# Shaping a minibinder against a DUF503 protein

The target is a DUF503 domain-containing protein from Bacillota.

Target sequence: MIVGTAKIYLYANWVHSLKEKRMVIKSIIGKAKHRFNISIAEIENQDYHQSIVIGIACVSNSTRMANTVIQNVIEFIEENTEAVVEKVETEIL

Starting minibinder: MTAREAYDELVDLIRRDARTDPQAAATLYLEALALIAQIAGEDPDGREEAIRLARSVKRLFVRLVLS

This is the structural model for those sequences.
């Protein structure tokens, strides 16, 4: 058993308040949880409202499958939000 | 409850859930990382503590889930 993780850095240039940031995060997390069997949460409390950091964890028996699921989640997020993915950090635990 | 106290409770829950519900333990691990970020912001020395806590909870989670 392995755990694939990803840290996704997004930039939402229209976000100017904590309320707007929370709405963007809730939308991303809600859509991804509906589509994929994964753990997903905001994992950095950034003072900068336009900067969003989302963590993903996928429990799997296969490194290849974990990487595939992570890639599919990243692509899904990119297609389902106006926020721009700036950086992705992945790690197999 | 302080961020550190909440972190300590999440760590206890990770220990409880890791073998029986690894997906729940993974969710708790992500929430612990969020609390660590809050701890880092609360204190002039909080960044150094946050690095130690992040290393500690990652090692714990890997040990319990992957054992």

All structures and effects on binding described here are computed rather than measured, and they may be mistaken.

## Helix 2 and the target's Ile43–Asn45 loop

Q: What does p.Ala37Asn/p.Gly41Gln, in the binder's second helix, do to the starting design?

A: Predicted affinity is higher. Like the alanine, binder Asn37 rests against target Glu44, but it adds a hydrogen bond to the backbone of target Asn45. Gln41 bonds to that backbone too, where glycine had no steady contact. Amides suit exposed loop backbone, although neither mutation can take sole credit. This design becomes the template, the base for further mutations.

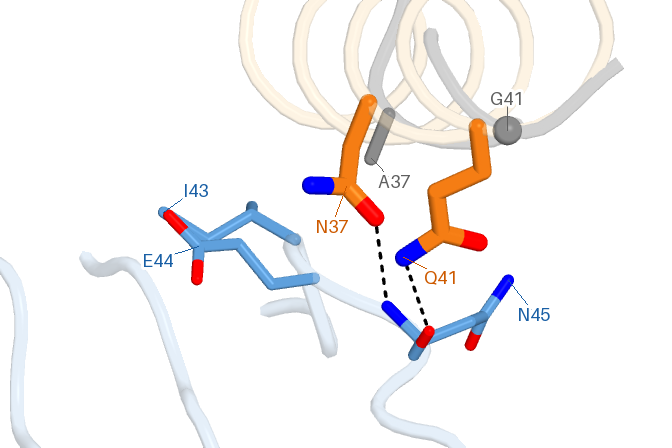
The p.Ala37Asn/p.Gly41Gln pair beside target Ile43, Glu44 and Asn45, with old side chains gray, new ones orange and target residues blue. Throughout, dashed lines are the polar contacts of just the one model drawn; some don't hold up in repeat predictions, and the text doesn't count them.

Q: How does the same site respond to p.Asn37Arg?

A: Predicted affinity is far lower, and no reliable bound arrangement emerges. Arginine might seem a natural partner for target Glu44, but it is probably too long for the spot where asparagine meets the loop backbone. The template keeps Asn37.

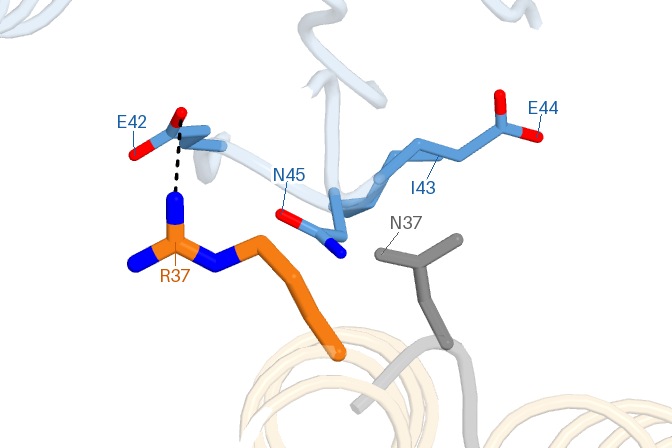
Mutation p.Asn37Arg near target Glu42, Ile43, Glu44 and Asn45.

## Helix 2 across the target's strands

Q: What happens when two helix 2 residues shrink, in p.Ala26Gly/p.Gln41Asn?

A: The pair gives much lower predicted affinity and an uncertain docking position. In the template, Ala26 grazes target Ser39, Ala57 and Val59, while Gln41 reaches the target's Asn45 backbone. Glycine may loosen the helix, and asparagine may fall short of the loop. Neither is kept.

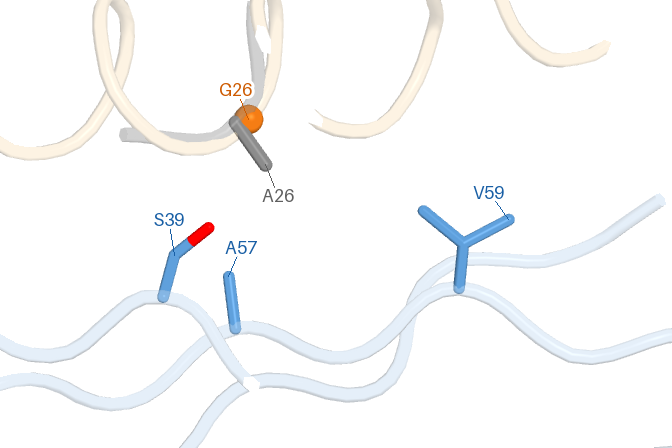
Mutation p.Ala26Gly opposite target Ser39, Ala57 and Val59.

Q: And when two grow, in p.Leu30Trp/p.Ala34Lys?

A: Predicted affinity is far lower, with no convincing complex. Binder Leu30 normally lies across target Ser39, Ile40, Ile43 and Gly55 through Ala57, and Ala34 just brushes target Glu42 and Ile43. Either larger residue could hold the helix off this surface, and both are discarded.

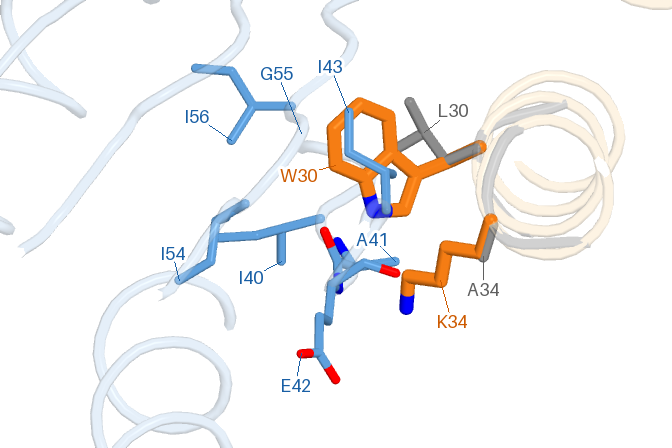
The p.Leu30Trp/p.Ala34Lys variant laid onto the template's pose, among target Ile40, Ile43, Gly55 and Ile56.

Q: How does the smaller step of p.Ala26Val/p.Ala34Val fare?

A: Here too predicted affinity is much lower, and the binder cannot be placed with confidence. The alanines' light contacts need not mean there is space to fill. Valine branches right beside the backbone, which may crowd a close-lying helix and favors helical structure less. The alanines stay.

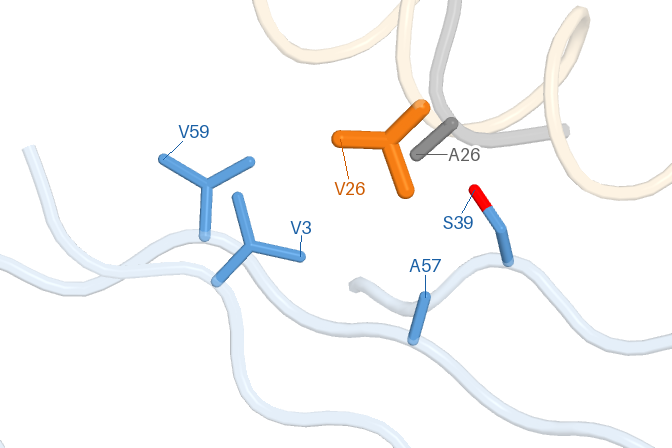
Mutation p.Ala26Val facing target Val3, Ser39, Ala57 and Val59.

Q: What about p.Leu30Tyr/p.Asn37Leu?

A: A far lower predicted affinity follows, without a dependable binding mode. Tyrosine puts a rigid ring where binder Leu30 fits against the strands, and leucine at 37 cannot make asparagine's side-chain bond to the loop. The damage could come from either, and the template is unchanged.

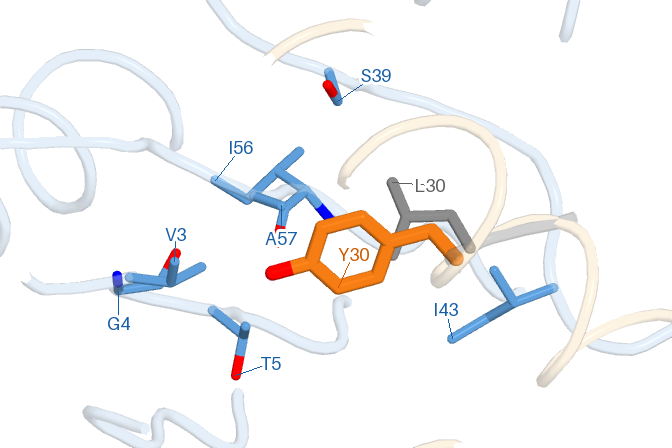
The p.Leu30Tyr mutation overlaid on the template's pose, near target Val3, Ser39, Ile43, Ile56 and Ala57.

Q: What does a negative charge do in helix 2, with p.Thr27Asp?

A: Predicted affinity is about the same. Binder Thr27 hydrogen bonds to target Ser39 through both backbone and side chain, and aspartate does likewise. A short side chain with an oxygen for the serine's hydroxyl seems sufficient. With nothing gained, Thr27 remains.

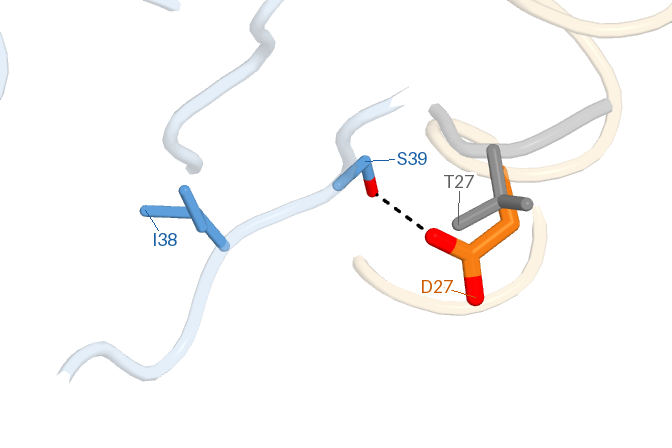
Mutation p.Thr27Asp beside target Ile38 and Ser39.

Q: What is the effect of the neighboring p.Ala26Asn, on its own?

A: This one mutation makes predicted affinity far lower and leaves the complex ill defined. Alanine's methyl group sits just against target Ser39, Ala57 and Val59. An amide probably finds too little room and too few polar partners there, so the template retains Ala26.

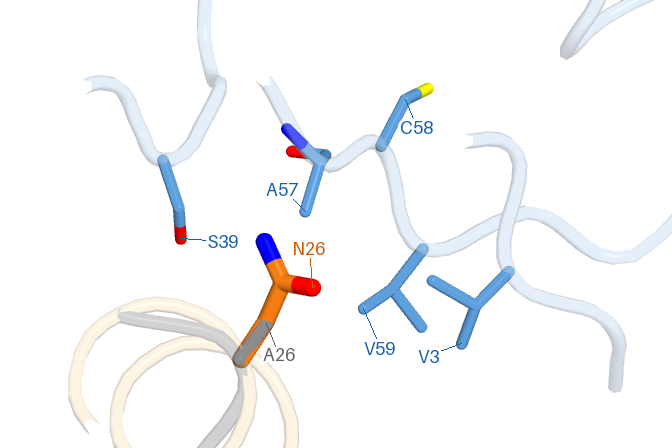
The p.Ala26Asn variant placed on the template's pose, by target Val3, Ser39, Ala57, Cys58 and Val59.

## The binder's tail and helix 3

Q: What comes of p.Leu66Val, in the loop at the binder's C-terminus?

A: Predicted affinity is much higher. Leucine touches target Met1, Ile2 and Leu93, whereas valine keeps only Leu93. Farther away, the backbone of binder Ala34 gains a hydrogen bond to target Gln46. The smaller residue may let the whole binder settle differently, though the contacts hardly explain so large a gain. Val66 joins the template.

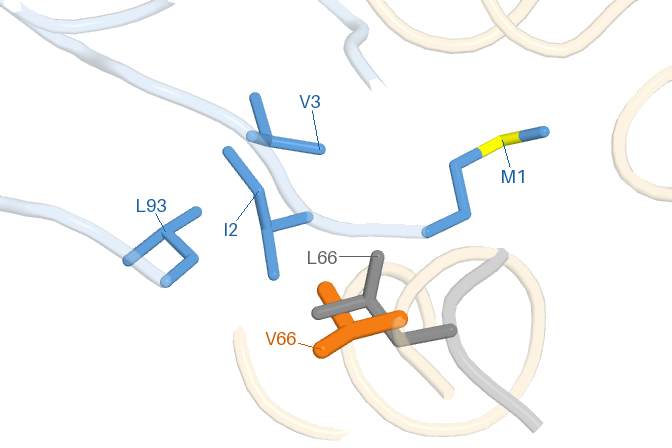
Mutation p.Leu66Val near target Met1, Ile2, Val3 and Leu93.

Q: Does p.Ala54Lys, in helix 3, make a difference?

A: It does, and predicted affinity is higher. Neither residue contacts the target steadily, so the effect looks indirect. Binder Leu30 trades target Ala57 for Ile43, binder Asn37 bonds to the target's Ile43 backbone, and binder Gln41 settles against target Asn45. Lysine's charge may also suit the acidic loop. Lys54 is carried forward.

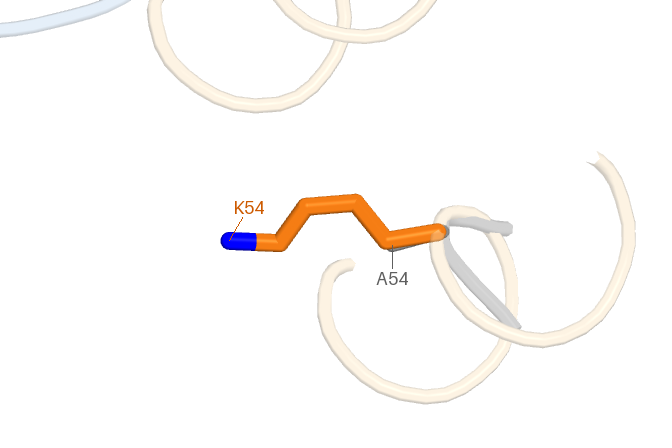
Mutation p.Ala54Lys, with no target residue close enough to be drawn.

## The middle of the binding face

Q: What happens with p.Leu30Ala, midway along helix 2?

A: Predicted affinity is far lower, and the binder no longer docks with any certainty. Alanine cannot span the patch that leucine covers, from target Ser39, Ile40 and Ile43 to Gly55 and Ile56. Leu30 therefore looks like a hydrophobic anchor, and it stays.

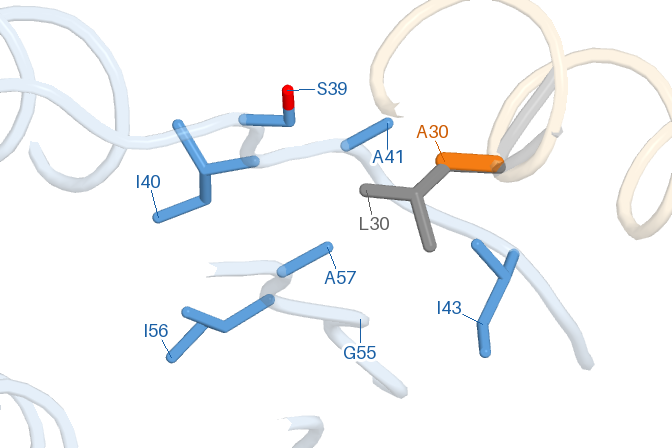
The p.Leu30Ala variant superimposed on the template's pose, over target Ser39, Ile40, Ile43, Gly55 and Ile56.

Q: How does p.Ile14Met/p.Asn37Ala, spanning helices 1 and 2, compare?

A: Predicted affinity is essentially unchanged. Binder position 14 has no lasting target contact either way. Ala37 still leans on target Glu44 but gives up the bond to the Ile43 backbone. Binder Gln41 loses its loop contacts too, while Lys54 gains a salt bridge to target Glu44, which may compensate. Asn37's hydrogen bond appears dispensable here, but the pair is not adopted.

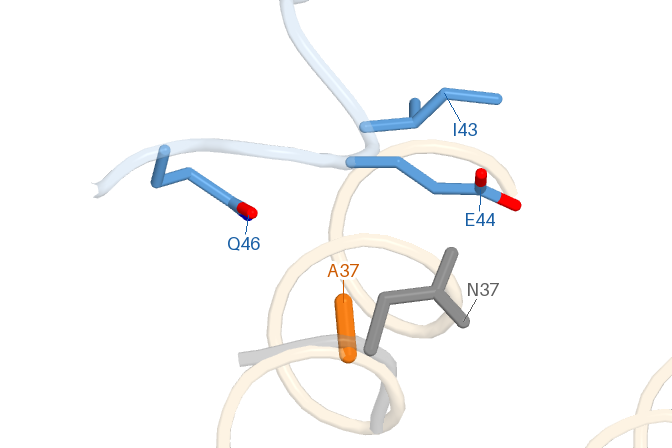
Mutation p.Asn37Ala next to target Ile43, Glu44 and Gln46.

## Helix 3 by target Leu93

Q: What does trimming helix 3 with p.Val62Ala do?

A: The result is lower predicted affinity. Binder Val62 nestles against target Leu93, which alanine scarcely reaches. Contacts at the target's loop also shuffle: binder Gln41 moves to Asp47, and binder Lys54 pairs with Glu44. The thinner hydrophobic packing is the likeliest cause, and the template holds on to valine.

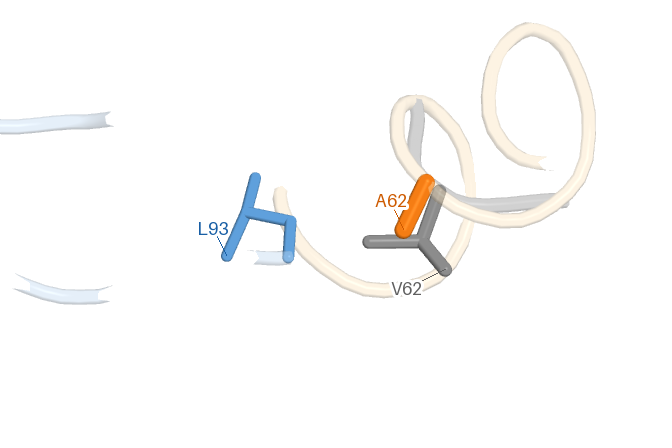
Mutation p.Val62Ala opposite target Leu93.

## Helix 2 by target Gln46 and Asp47

Q: What follows from the hydrophobic swap p.Gln41Ile?

A: Predicted affinity is lower. In this template, binder Gln41 lies against target Asn45 and bonds to the Gln46 backbone. Isoleucine cannot make that bond and rests on the charged target Asp47 instead. Binder Ala34 and Asn37 also lose hold of target Ile43, despite a salt bridge forming between binder Lys54 and target Glu44. The loop seems to prefer a polar partner, and Gln41 is retained.

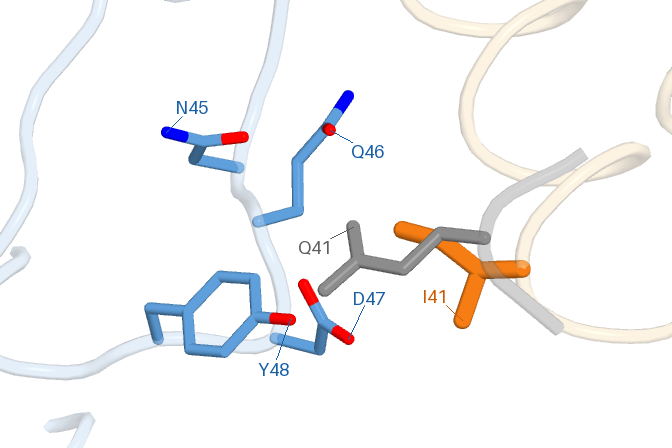
Mutation p.Gln41Ile beside target Asn45, Gln46, Asp47 and Tyr48.

Q: What does p.Leu10Gly/p.Glu42Arg, in helices 1 and 2, bring?

A: It brings higher predicted affinity. Binder Glu42 sits close to the like charge of target Asp47, and arginine turns that repulsion into a salt bridge. Position 10 has no steady target contact before or after. The charge reversal is the natural explanation, but it is not tested alone, and both mutations enter the template.

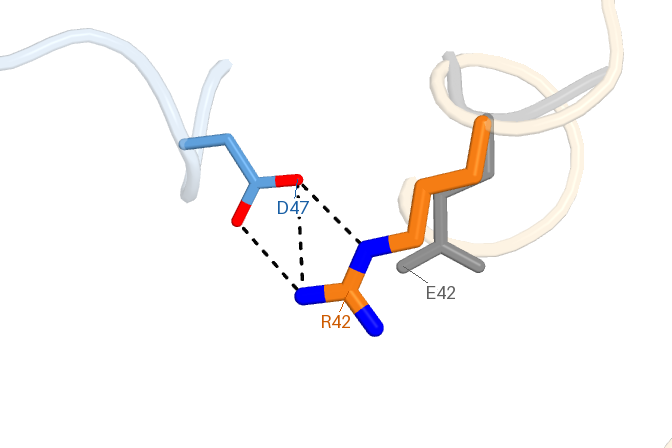
Mutation p.Glu42Arg facing target Asp47.

## The two ends of the interface

Q: How does p.Val65Ile, at the end of helix 3, turn out?

A: There is little change in predicted affinity. Both side chains only skim target Met1 and Val3, so the extra carbon apparently buries little surface. Binder Leu30 regains its contact with target Ala57, without evident benefit. Val65 stays.

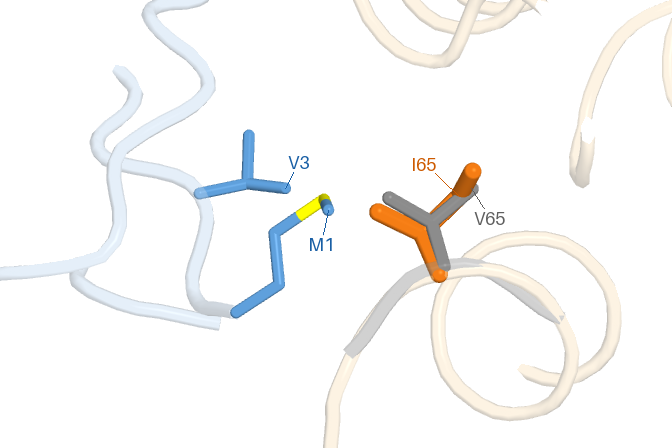
Mutation p.Val65Ile near target Met1 and Val3.

Q: And p.Asn37Asp, toward the other end?

A: Predicted affinity holds about level. Binder Asp37 stays against target Glu44, now with a like charge, and its hydrogen bond shifts from the target's Ile43 backbone to that of Asn45. Binder Gln41 gains a bond to target Asn45, and Lys54 bridges to target Glu44, perhaps offsetting the repulsion. Size may matter more than charge at 37. The template keeps asparagine.

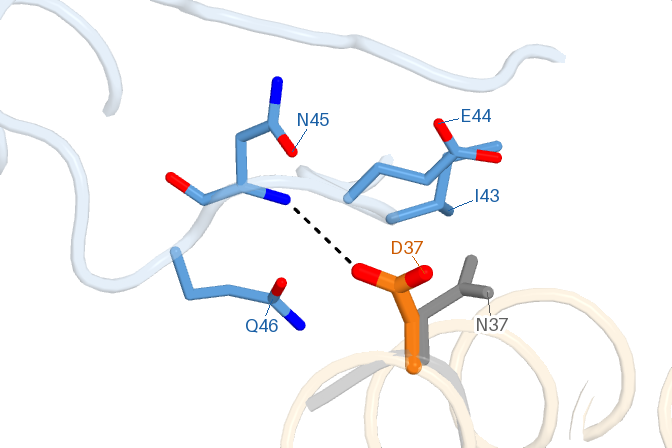
Mutation p.Asn37Asp alongside target Ile43, Glu44, Asn45 and Gln46.

## Around target Val3 and Val59

Q: What does p.Ala26Ile/p.Val66Trp do in helix 2 and the tail?

A: Predicted affinity is much lower, and no trustworthy pose is found. Isoleucine adds bulk where binder Ala26 meets the strands, and tryptophan replaces the compact Val66 beside target Leu93. Earlier rounds favor the smaller residue at both sites, so either could be responsible. Both are dropped.

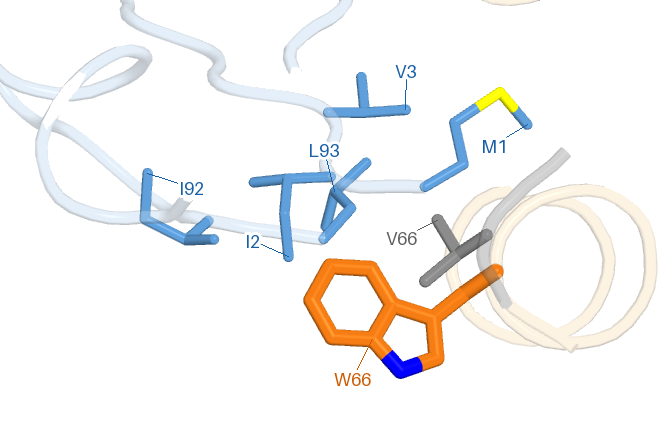
Mutation p.Val66Trp by target Met1, Ile2, Val3, Ile92 and Leu93.

Q: What is the outcome of p.Gln23Met/p.Ala26Leu, early in helix 2?

A: Far lower predicted affinity, although the binder still docks. Binder Leu26 packs against target Val3, Ala57, Cys58 and Val59, and binder Val65 and Val66 add hydrophobic contacts. Met23 keeps its backbone bond to target Ser39 but lacks glutamine's side-chain bonds to Ser39 and to the backbones of Ala57 and Val59. Binder Pro22 also leaves target Val59, and Ser67 lets go of target Met1. The added packing apparently cannot replace what is lost, though the two mutations' shares are unknown. The template stands.

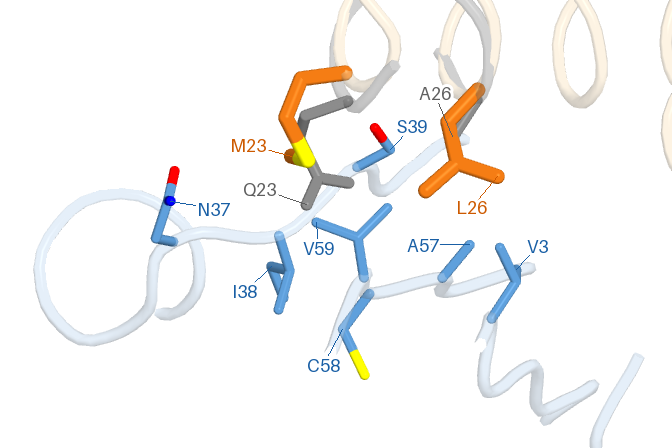
The p.Gln23Met/p.Ala26Leu pair against target Val3, Ser39, Ala57, Cys58 and Val59.

## What this target wants from a binder

The best design carries p.Leu10Gly/p.Ala37Asn/p.Gly41Gln/p.Glu42Arg/p.Ala54Lys/p.Leu66Val. Its modelled interface is confident, and its predicted affinity is far higher than the starting design's.

Final minibinder: MTAREAYDEGVDLIRRDARTDPQAAATLYLEALALINQIAQRDPDGREEAIRLKRSVKRLFVRLVVS

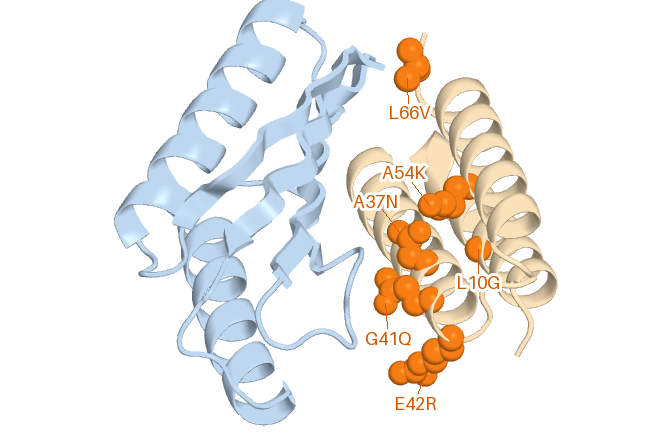
The whole final complex, with the target pale blue, the binder pale orange and side chains that differ from the start as orange spheres.

The predictions favor a helix lying close against the target's strands. Binder Leu30 anchors it, with alanines at 26 and 34, while Gln23 and a short polar residue at 27, threonine or aspartate, hydrogen bond to target Ser39. Every variant altering 26, 30 or 34 has far lower predicted affinity, though only p.Ala26Asn and p.Leu30Ala are tested singly.

Along the target's acidic loop, the models prefer a small residue at binder position 37, glutamine at 41 and arginine at 42, facing target Asp47. Lysine at 54 helps without a steady contact. Binder Phe61, Val62 and a compact Val66 cover target Leu93, with Lys58 bridging to target Glu91 and Ser67 holding the target's Met1 backbone, although 58, 61 and 67 are never varied.

The predictions argue against added bulk beneath helix 2, arginine at 37, alanine at 30 or 62, and trading hydrogen-bonding glutamines for hydrophobic side chains.